Target, a hemerythrin-like metal-binding domain protein from Desulfuromonas thiophila: MATICWKSCYEIGVGTFDAEHQNLVRLVNALYEGIRQHQGELLAQEVLDELILYTDKHFQHEEQYMEKYNYPAEARLHHQQEHQGLREQVLAYRQRLQSDPQNLLLPELFRFLRQWVLDHIVETDMQFGAFLRQHSVYDCGPPVL

Starting design, a 70-residue minibinder: RRRMTRRELRRIMNRIMDDFLRDFKRFIRRIRDDDDDDDNDEIVSMAYDKFFDVMDVMYDFYDFLLDKVQ

Computed backbone of the complex, before any changes:
């Protein structure tokens, strides 16, 4: 199946963020299921809007902990650049969906999100998780503000 | 001769999937450029269903291969 099956090797070892990552995967999978069931462009836009809101909250939560534990500047900048890249791409897709509903965008959007989420988790978030665990952080509180 | 890593295999799989998506988009565009026929909408719908069936098989195969490498 093109949907993401969660694997233990995706876990960064910080319970709060692992739960948030599983919720992101759930949203990406929901997009695919909606596309496959021909539930239309409107359902895809609703799921994308939920993804945009949830990723922004999740990214703020991670960046708060990067600040709190003084995550090294080079790694922090790279991580934040990946977050900003996703924000720009999903907003661009949201705009394009409104003006070009030829159904060609939905498979492309799913493919992009699937690749981005998995690559970000197993590479960039894994490095941050290892850093947090070195500081004996295995769970984080809810986001501040 | 060096062993392939999971990262390298994933990069190759991602490129193959991107090429498949690109070729599918070209195919759909050509069908719709021969346009103004309701039968083409049915052909496009069937093509999308088969495209996703192939994508599912491709990801099943990729997951199998990823389990075999470091």
């Amino acid at each position: 199946m093109a949907t993401i099956c969660w694997k233990s090797c995706y876990e960064i070892g910080v319970g709060t963020f692992d739960a948030e990552h599983q919720n992101l995967v759930r949203l990406v999978n929901a997009l695919y299921e909606g596309i496959r069931q021909h539930q239309g462009e409107l359902l895809a836009q609703e799921v994308l809007d939920e993804l945009i809101l949830y990723t922004d909250k999740h990214f703020q939560h991670e960046e708060q902990y990067m600040e709190k534990y003084n995550y090294p500047a080079e790694a922090r900048l790279h991580h934040q650049q990946e977050h900003q890249g996703l924000r720009e791409q999903v907003l661009a897709y949201r705009q394009r969906l409104q003006s070009d509903p030829q159904n060609l965008l939905l498979p492309e959007l799913f493919r992009f999100l699937r690749q981005w989420v998995l690559d970000h988790i197993v590479e960039t978030d894994m490095q941050f998780g290892a850093f947090l665990r070195q500081h004996s952080v295995y769970d984080c509180g809810p986001p501040v503000l | 001769r060096r062993r392939m890593t999971r990262r390298e295999l994933r990069r190759i799989m991602n490129r193959i999937m991107d090429d498949f998506l690109r070729d599918f988009k070209r195919f759909i565009r050509r069908i719709r450029d021969d346009d103004d026929d309701d039968d083409n909408d049915e052909i496009v719908s069937m093509a999308y269903d088969k495209f996703f069936d192939v994508m599912d098989v491709m990801y099943d195969f990729y997951d199998f291969l990823l389990d075999k490498v470091q």

The site spans the target's Met1, Ala2 and Lys7, the stretch from Tyr32 to His38, and a loop and helix running from Gln102 to Glu123. The binder meets it with two helices. Helix 1 lies along the target's Leu104, Pro107, Glu108, Arg111 and Glu123, while helix 2 crosses Tyr32, Ile35 and Arg36 toward the target's N-terminus.

Every structure here is a prediction, and every statement about binding is inferred from those structures, with nothing measured. Mutations are always in the binder. Each design is made from the current lead and compared with it, beginning with the starting sequence.

The first design carries D56H and D63E, and computed binding goes down sharply. No reliable pose emerges, so only the old contacts can guide us. Asp56 on helix 2 rests against the target's Met1, hydrogen bonds to Tyr32 and the backbone of Ala2, and forms a salt bridge with Arg36. Asp63 only grazes the target's Lys7. Losing the well-connected carboxylate at 56 is the likelier cause, though the two mutations cannot be separated.

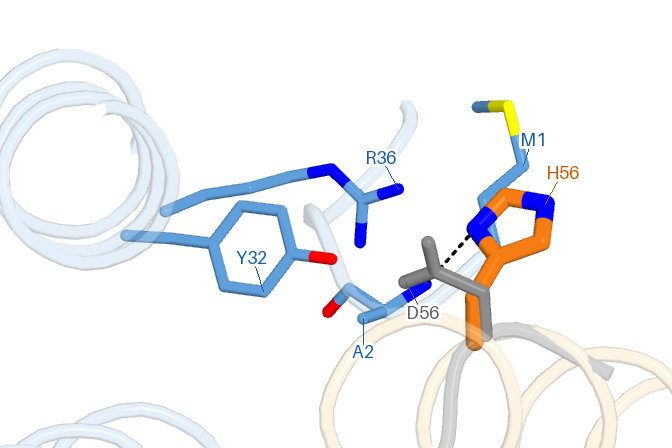
D56H beside the target's Met1, Ala2, Tyr32 and Arg36, with the old side chain in gray, the new one in orange and target residues in blue. The close-ups each come from a single predicted structure, whose polar contacts are dashed; only those that persist from model to model count as bonds in the text.

With V44K and F51V, both on helix 2, the design comes out ahead in the prediction. Val44 has no lasting contact, and Lys44 just brushes the target's Gln102. Phe51 only skims the target's Pro107, and Val51 loses that touch. Nearby, the binder's Phe52 gains backbone hydrogen bonds to the target's Tyr32 and Arg36. Helix 2 may seat a little differently, but the mutated residues' own contacts do not explain the gain. This becomes the current lead, and both mutations carry forward.

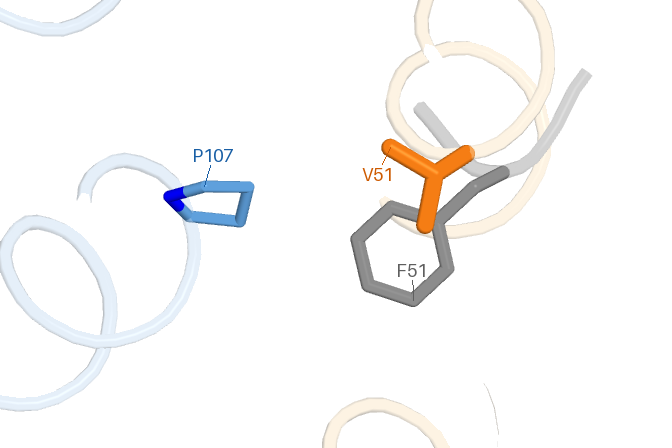
F51V shown with the target's Pro107.

Combining F52V with D56A gives a design predicted to bind much worse. The ring of Phe52 lies against the target's Tyr32, Ile35, Arg36 and Pro107. The shorter valine no longer reaches Pro107, and the backbone hydrogen bonds disappear. Alanine at 56 can supply neither the salt bridge nor the side-chain hydrogen bonds of aspartate. Neighboring anchors are weakened together, and both may contribute.

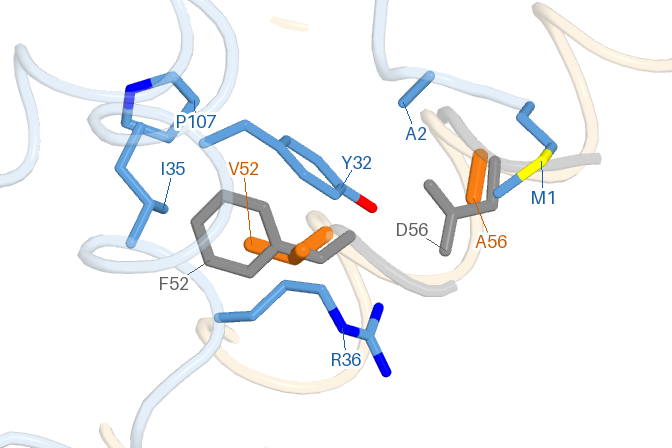
F52V and D56A among the target's Met1, Ala2, Tyr32, Ile35, Arg36 and Pro107.

Next come D18P and Y59D, which fall far behind in the prediction and yield no dependable pose. In the current lead, Asp18 on helix 1 pairs with the target's Arg111, and Tyr59 on helix 2 leans on the target's Ala2 and Arg114. Proline removes the charge and tends to disrupt a helix, while aspartate lacks tyrosine's broad packing surface. Either could account for the result.

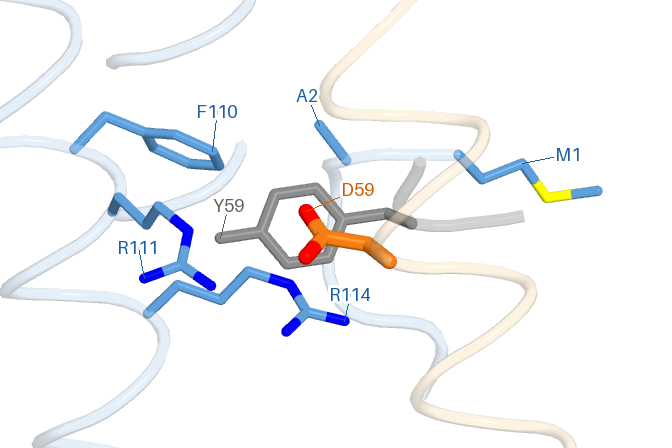
Y59D with the target's Met1, Ala2, Phe110, Arg111 and Arg114.

For Y59W with D63S, computed binding drops steeply. Trp59 keeps the packing on the target's Ala2 and Arg114 and adds Arg111. Ser63 gives up the faint contact that Asp63 makes with the target's Met1 and Arg114. These contacts do not explain so large a drop. The bigger ring may fit awkwardly, or a negative charge near Arg114 may matter even without a close pairing.

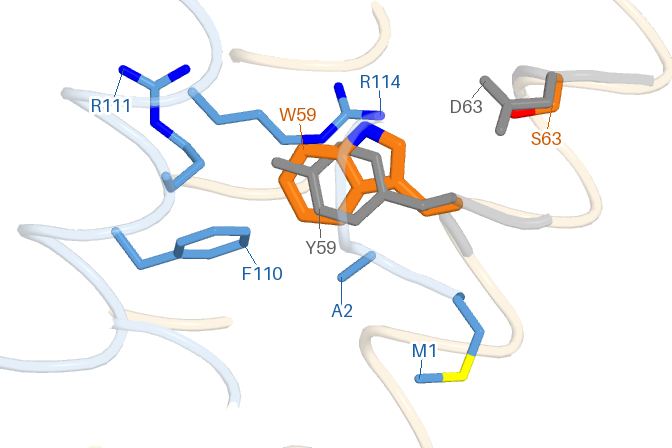
Y59W and D63S near the target's Met1, Ala2, Phe110, Arg111 and Arg114.

The pair Y48L and D60E leaves computed binding about level. Tyr48 on helix 2 packs against the target's Asn103 and Pro107 and hydrogen bonds to the Asn103 backbone. Leucine keeps the packing without the bond, and Glu60 reaches the backbone of the target's Met1 just as Asp60 does. The hydroxyl at 48 therefore looks dispensable. The current lead is unchanged.

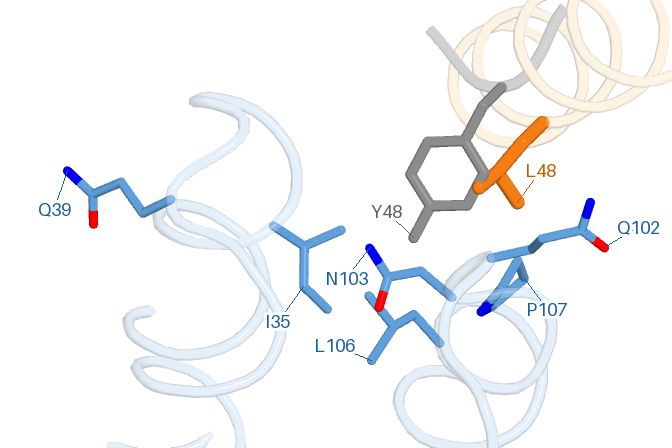
Y48L with the target's Ile35, Gln102, Asn103, Leu106 and Pro107.

A design bearing R10Y and M55E is predicted to bind far worse, and no trustworthy pose is found. Arg10 on helix 1 forms salt bridges with the target's Asp119 and Glu123, which a neutral tyrosine cannot do. Met55 on helix 2 sits against the target's Phe110, where glutamate would put a charge beside a nonpolar ring. Both are plausible liabilities.

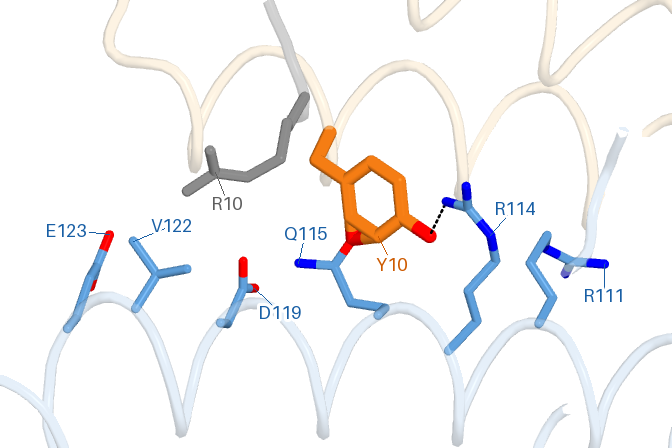
R10Y with the target's Arg111, Arg114, Gln115, Asp119, Val122 and Glu123.

On helix 1, R7H and L21E together send computed binding down by a wide margin. His7 still touches the target's Glu123, but a hydrogen bond replaces the salt bridge of Arg7. Leu21 covers the target's Pro107 and Arg111. Glu21 gains a salt bridge to Arg111, yet leaves Pro107 and sits close to the like charge of Glu108. The new ion pair probably cannot repay the repulsion, the lost packing and the change at 7.

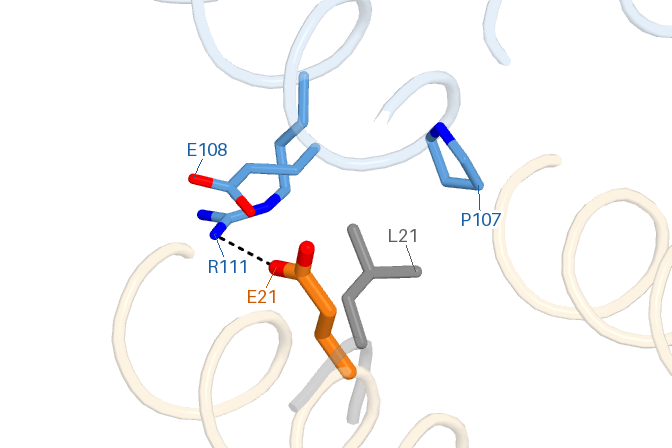
L21E beside the target's Pro107, Glu108 and Arg111.

With D33R and Y48W, the prediction is essentially unchanged. Position 33 lies in the binder's loop and makes no lasting contact with either charge. Trp48 retains the packing on the target's Asn103 and Pro107, extends it to Ile35, and moves its hydrogen bond to the Ile35 backbone. Position 48 seems to accept large hydrophobic side chains of different shapes. Neither mutation is kept.

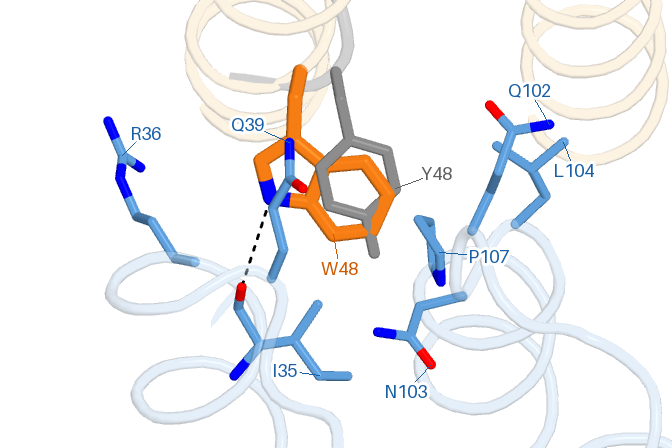
Y48W among the target's Ile35, Arg36, Gln102, Asn103, Leu104 and Pro107.

The aromatic swaps F52Y and Y59W come out behind in the prediction. Tyr52 reproduces the contacts of phenylalanine, and its hydroxyl finds no new partner. Trp59 adds the target's Phe110 and Arg111 to Ala2 and Arg114. The contacts offer no clear reason for the loss, but both designs with Trp59 trail the current lead, hinting that extra bulk there is unhelpful.

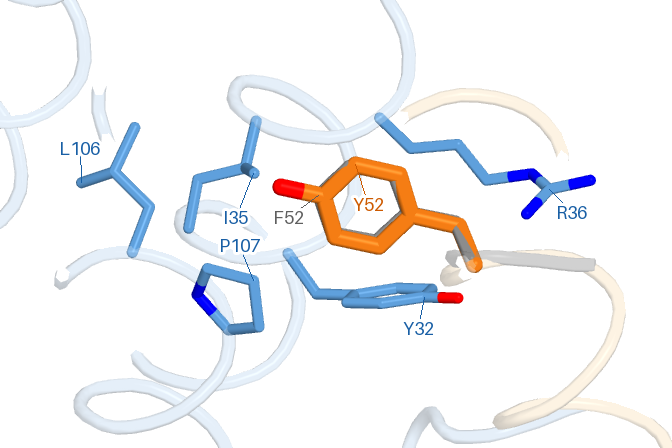
F52Y with the target's Tyr32, Ile35, Arg36, Leu106 and Pro107.

Computed binding goes down with R10S and F52G. Ser10 hydrogen bonds to the target's Gln115 in place of the salt bridges to Asp119 and Glu123. Gly52 loses all the ring's packing and holds only a backbone hydrogen bond to the target's Arg36. Even so, the drop is smaller than for F52V with D56A, which suggests that losing Asp56 weighs heavily in that earlier design.

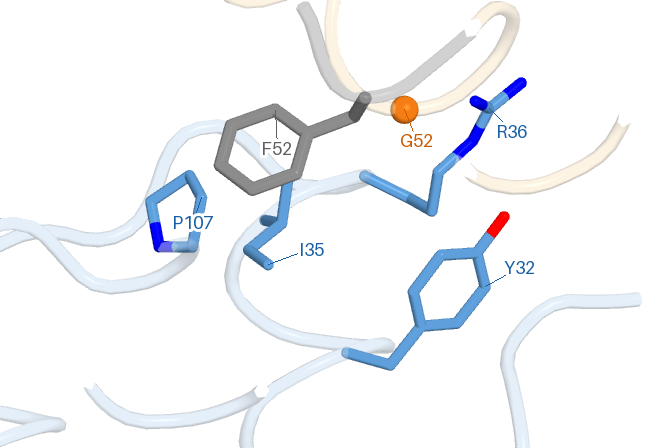
F52G facing the target's Tyr32, Ile35, Arg36 and Pro107.

Introducing D53M and D56M puts the design a long way behind in the prediction. Both aspartates form salt bridges with the target's Arg36. Met53 makes no lasting contact, while Met56 packs against the target's Ala2 and Phe110 and forms none of the old polar bonds. Arg36 loses its acidic partners, and nonpolar contact appears to be a poor substitute.

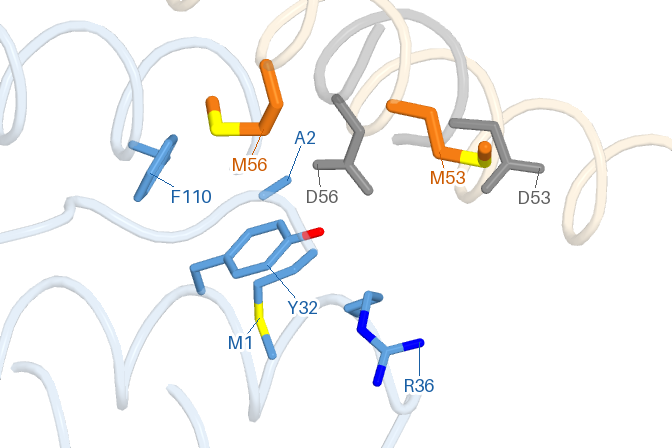
D56M and D53M with the target's Met1, Ala2, Tyr32, Arg36 and Phe110.

The design with Y48R and F52L is predicted to bind worse. Arg48 stays on the target's Pro107 and bonds to the Gln102 backbone, but leaves Asn103. Leu52 touches the same target residues as phenylalanine, though its backbone bond to Tyr32 is gone. On helix 1, Leu21 also slips off the target's Pro107 and Lys25 off Leu104. A looser fit over this nonpolar patch could stem from either mutation.

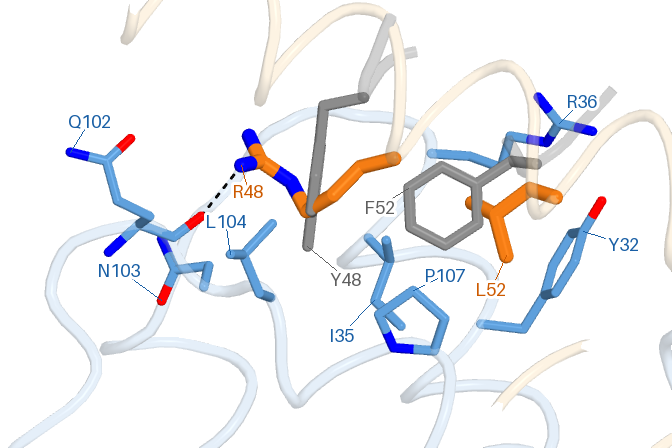
F52L and Y48R among the target's Tyr32, Ile35, Arg36, Gln102, Asn103, Leu104 and Pro107.

Pairing D39E with F52M lowers computed binding. Neither acid at 39 has a lasting contact with the target, so position 52 is the more probable cause. Like leucine, methionine reaches the target's Tyr32, Ile35, Arg36 and Pro107 but lacks the backbone bond to Tyr32. A rigid, flat ring may fill this surface better than a flexible chain that touches the same residues.

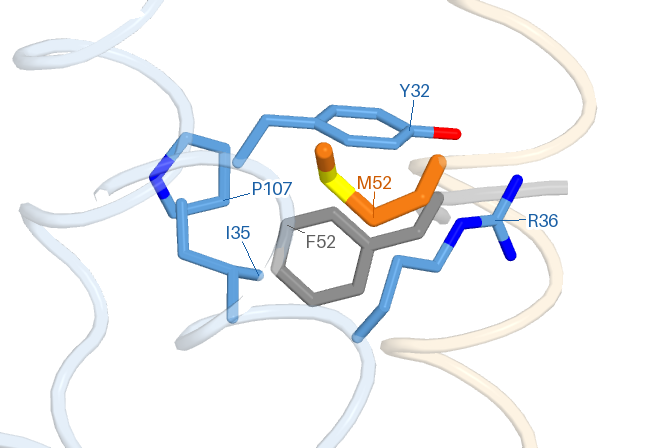
F52M against the target's Tyr32, Ile35, Arg36 and Pro107.

With D53S and D63K, the design is predicted to bind much worse. Ser53 loses the salt bridge to the target's Arg36, and Lys63 only grazes the target's Met1. Asp56 is still present, so it apparently cannot sustain this region alone. Both mutations also make helix 2 less negative opposite the target's Arg36 and Arg114, and they may share the cost.

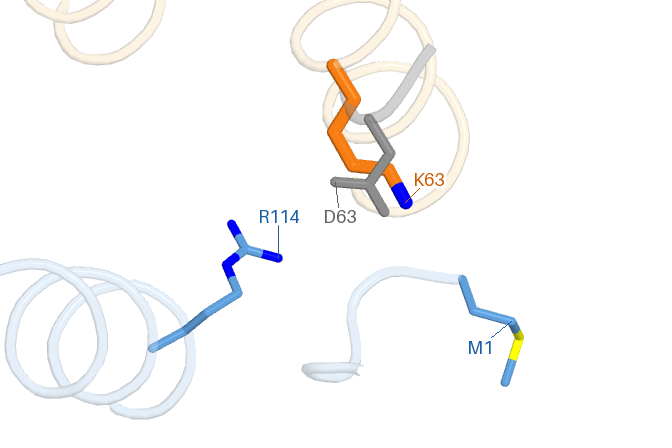
D63K near the target's Met1 and Arg114.

Y48N and D56W give a design that comes out behind in the prediction. Asn48 preserves the hydrogen bond to the backbone of the target's Asn103 and packs on Leu104 and Pro107. Trp56 lies against the target's Met1 and Tyr32 without aspartate's hydrogen bonds or salt bridge, and the binder shifts its pose. That packing may soften the loss, which is smaller than in the other designs lacking Asp56.

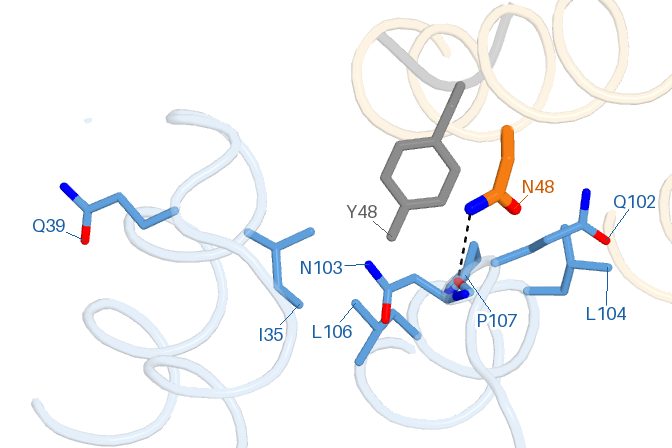
Y48N with the target's Ile35, Gln102, Asn103, Leu104, Leu106 and Pro107.

For Y48T with Y59Q, computed binding goes down. The short Thr48 only skims the target's Gln102 to Leu104 loop and Pro107. Gln59 keeps contact with the target's Ala2 and Arg114 and adds a hydrogen bond to Arg111. Farther off, the binder's Arg10 loses its salt bridges. Giving up the aromatic rings may let the binder settle less snugly, though neither mutation can be singled out.

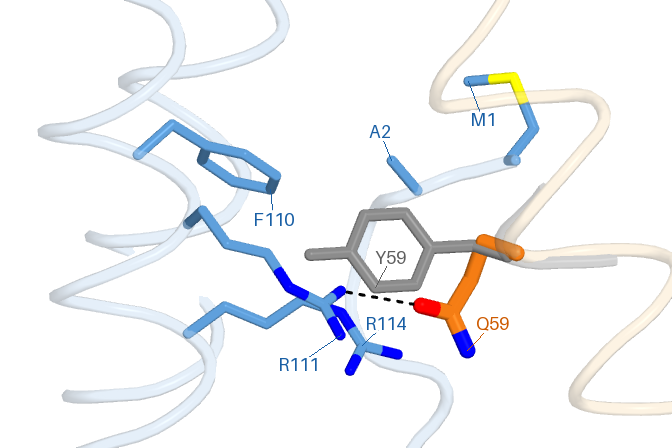
Y59Q with the target's Met1, Ala2, Phe110, Arg111 and Arg114.

Putting Y48L together with D63K yields a design predicted to bind worse. Leu48 again packs on the target's Asn103 and Pro107. Lys63 hydrogen bonds to the backbone of the target's Met1 and Thr3, but brings its positive charge close to Arg114. Since Y48L with D60E is about neutral, suspicion falls on Lys63, whose repulsion may outweigh its new bonds.

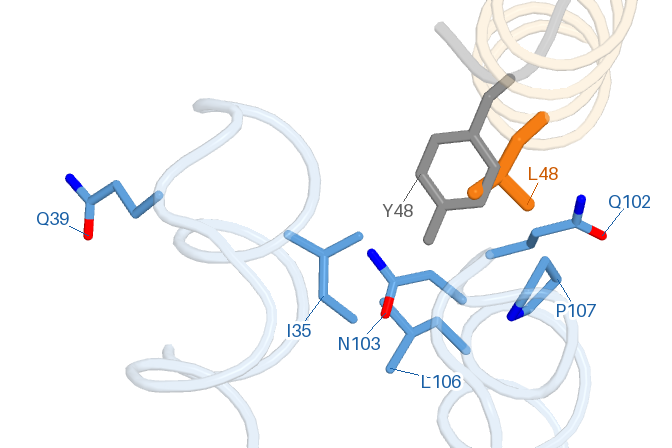
Y48L beside the target's Ile35, Gln102, Asn103, Leu106 and Pro107.

With F24Y and V69I, computed binding goes up. Phe24 on helix 1 hardly reaches the target's Leu104, whereas Tyr24 packs against it. Position 69, at the end of helix 2, has no lasting target contact before or after. The binder's Arg7 also gains packing on the target's Glu123, and Tyr48 moves its hydrogen bond from the target's Asn103 backbone to that of Ile35. Better coverage of Leu104 is a reasonable explanation, although F24Y is never tested alone. This becomes the current lead.

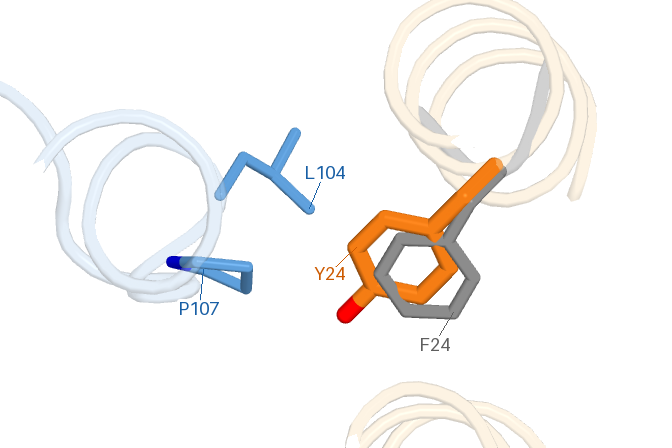
F24Y with the target's Leu104 and Pro107.

That design is the best overall. It carries F24Y, V44K, F51V and V69I, has a confidently modelled interface, and is predicted to bind far better than the start.

Final sequence: RRRMTRRELRRIMNRIMDDFLRDYKRFIRRIRDDDDDDDNDEIKSMAYDKVFDVMDVMYDFYDFLLDKIQ

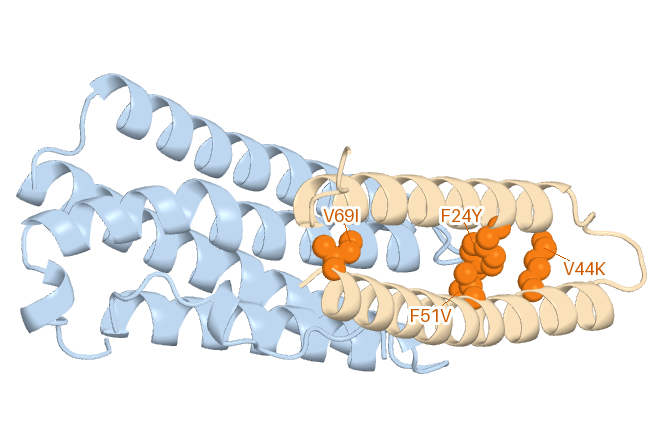
The final complex, with the target in pale blue, the binder in pale orange and the side chains that differ from the start as orange spheres.

Because the mutations come in pairs, the lessons for single positions are inferences. On helix 2, the predictions favor aspartates at 53 and 56 opposite the target's Arg36, with Asp56 also bonding to Tyr32 and the Ala2 backbone. They favor phenylalanine at 52 across the target's Tyr32, Ile35, Arg36 and Pro107, a nonpolar side chain such as methionine at 55 against Phe110, and tyrosine at 59 against Ala2 and Arg114. Position 48 tolerates tyrosine, leucine or tryptophan, and position 60 either acid.

On helix 1, they favor arginines at 7 and 10 for the target's acidic patch at Asp119 and Glu123, aspartate at 18 for Arg111, and leucine at 21 over Pro107. Tyrosine at 24 joins the binder's Lys25, Ile28 and Arg29 around the target's Leu104.

The predictions argue against removing the acids that face the target's Arg36, replacing Phe52 or Tyr59 even with similar residues, and placing a proline within helix 1. They also disfavor an acid at 21 beside the target's Glu108, or at 55 beside Phe110, and a lysine at 63 beside Arg114. The designs that come out ahead preserve the central packing and charge pairs and change residues around their edges.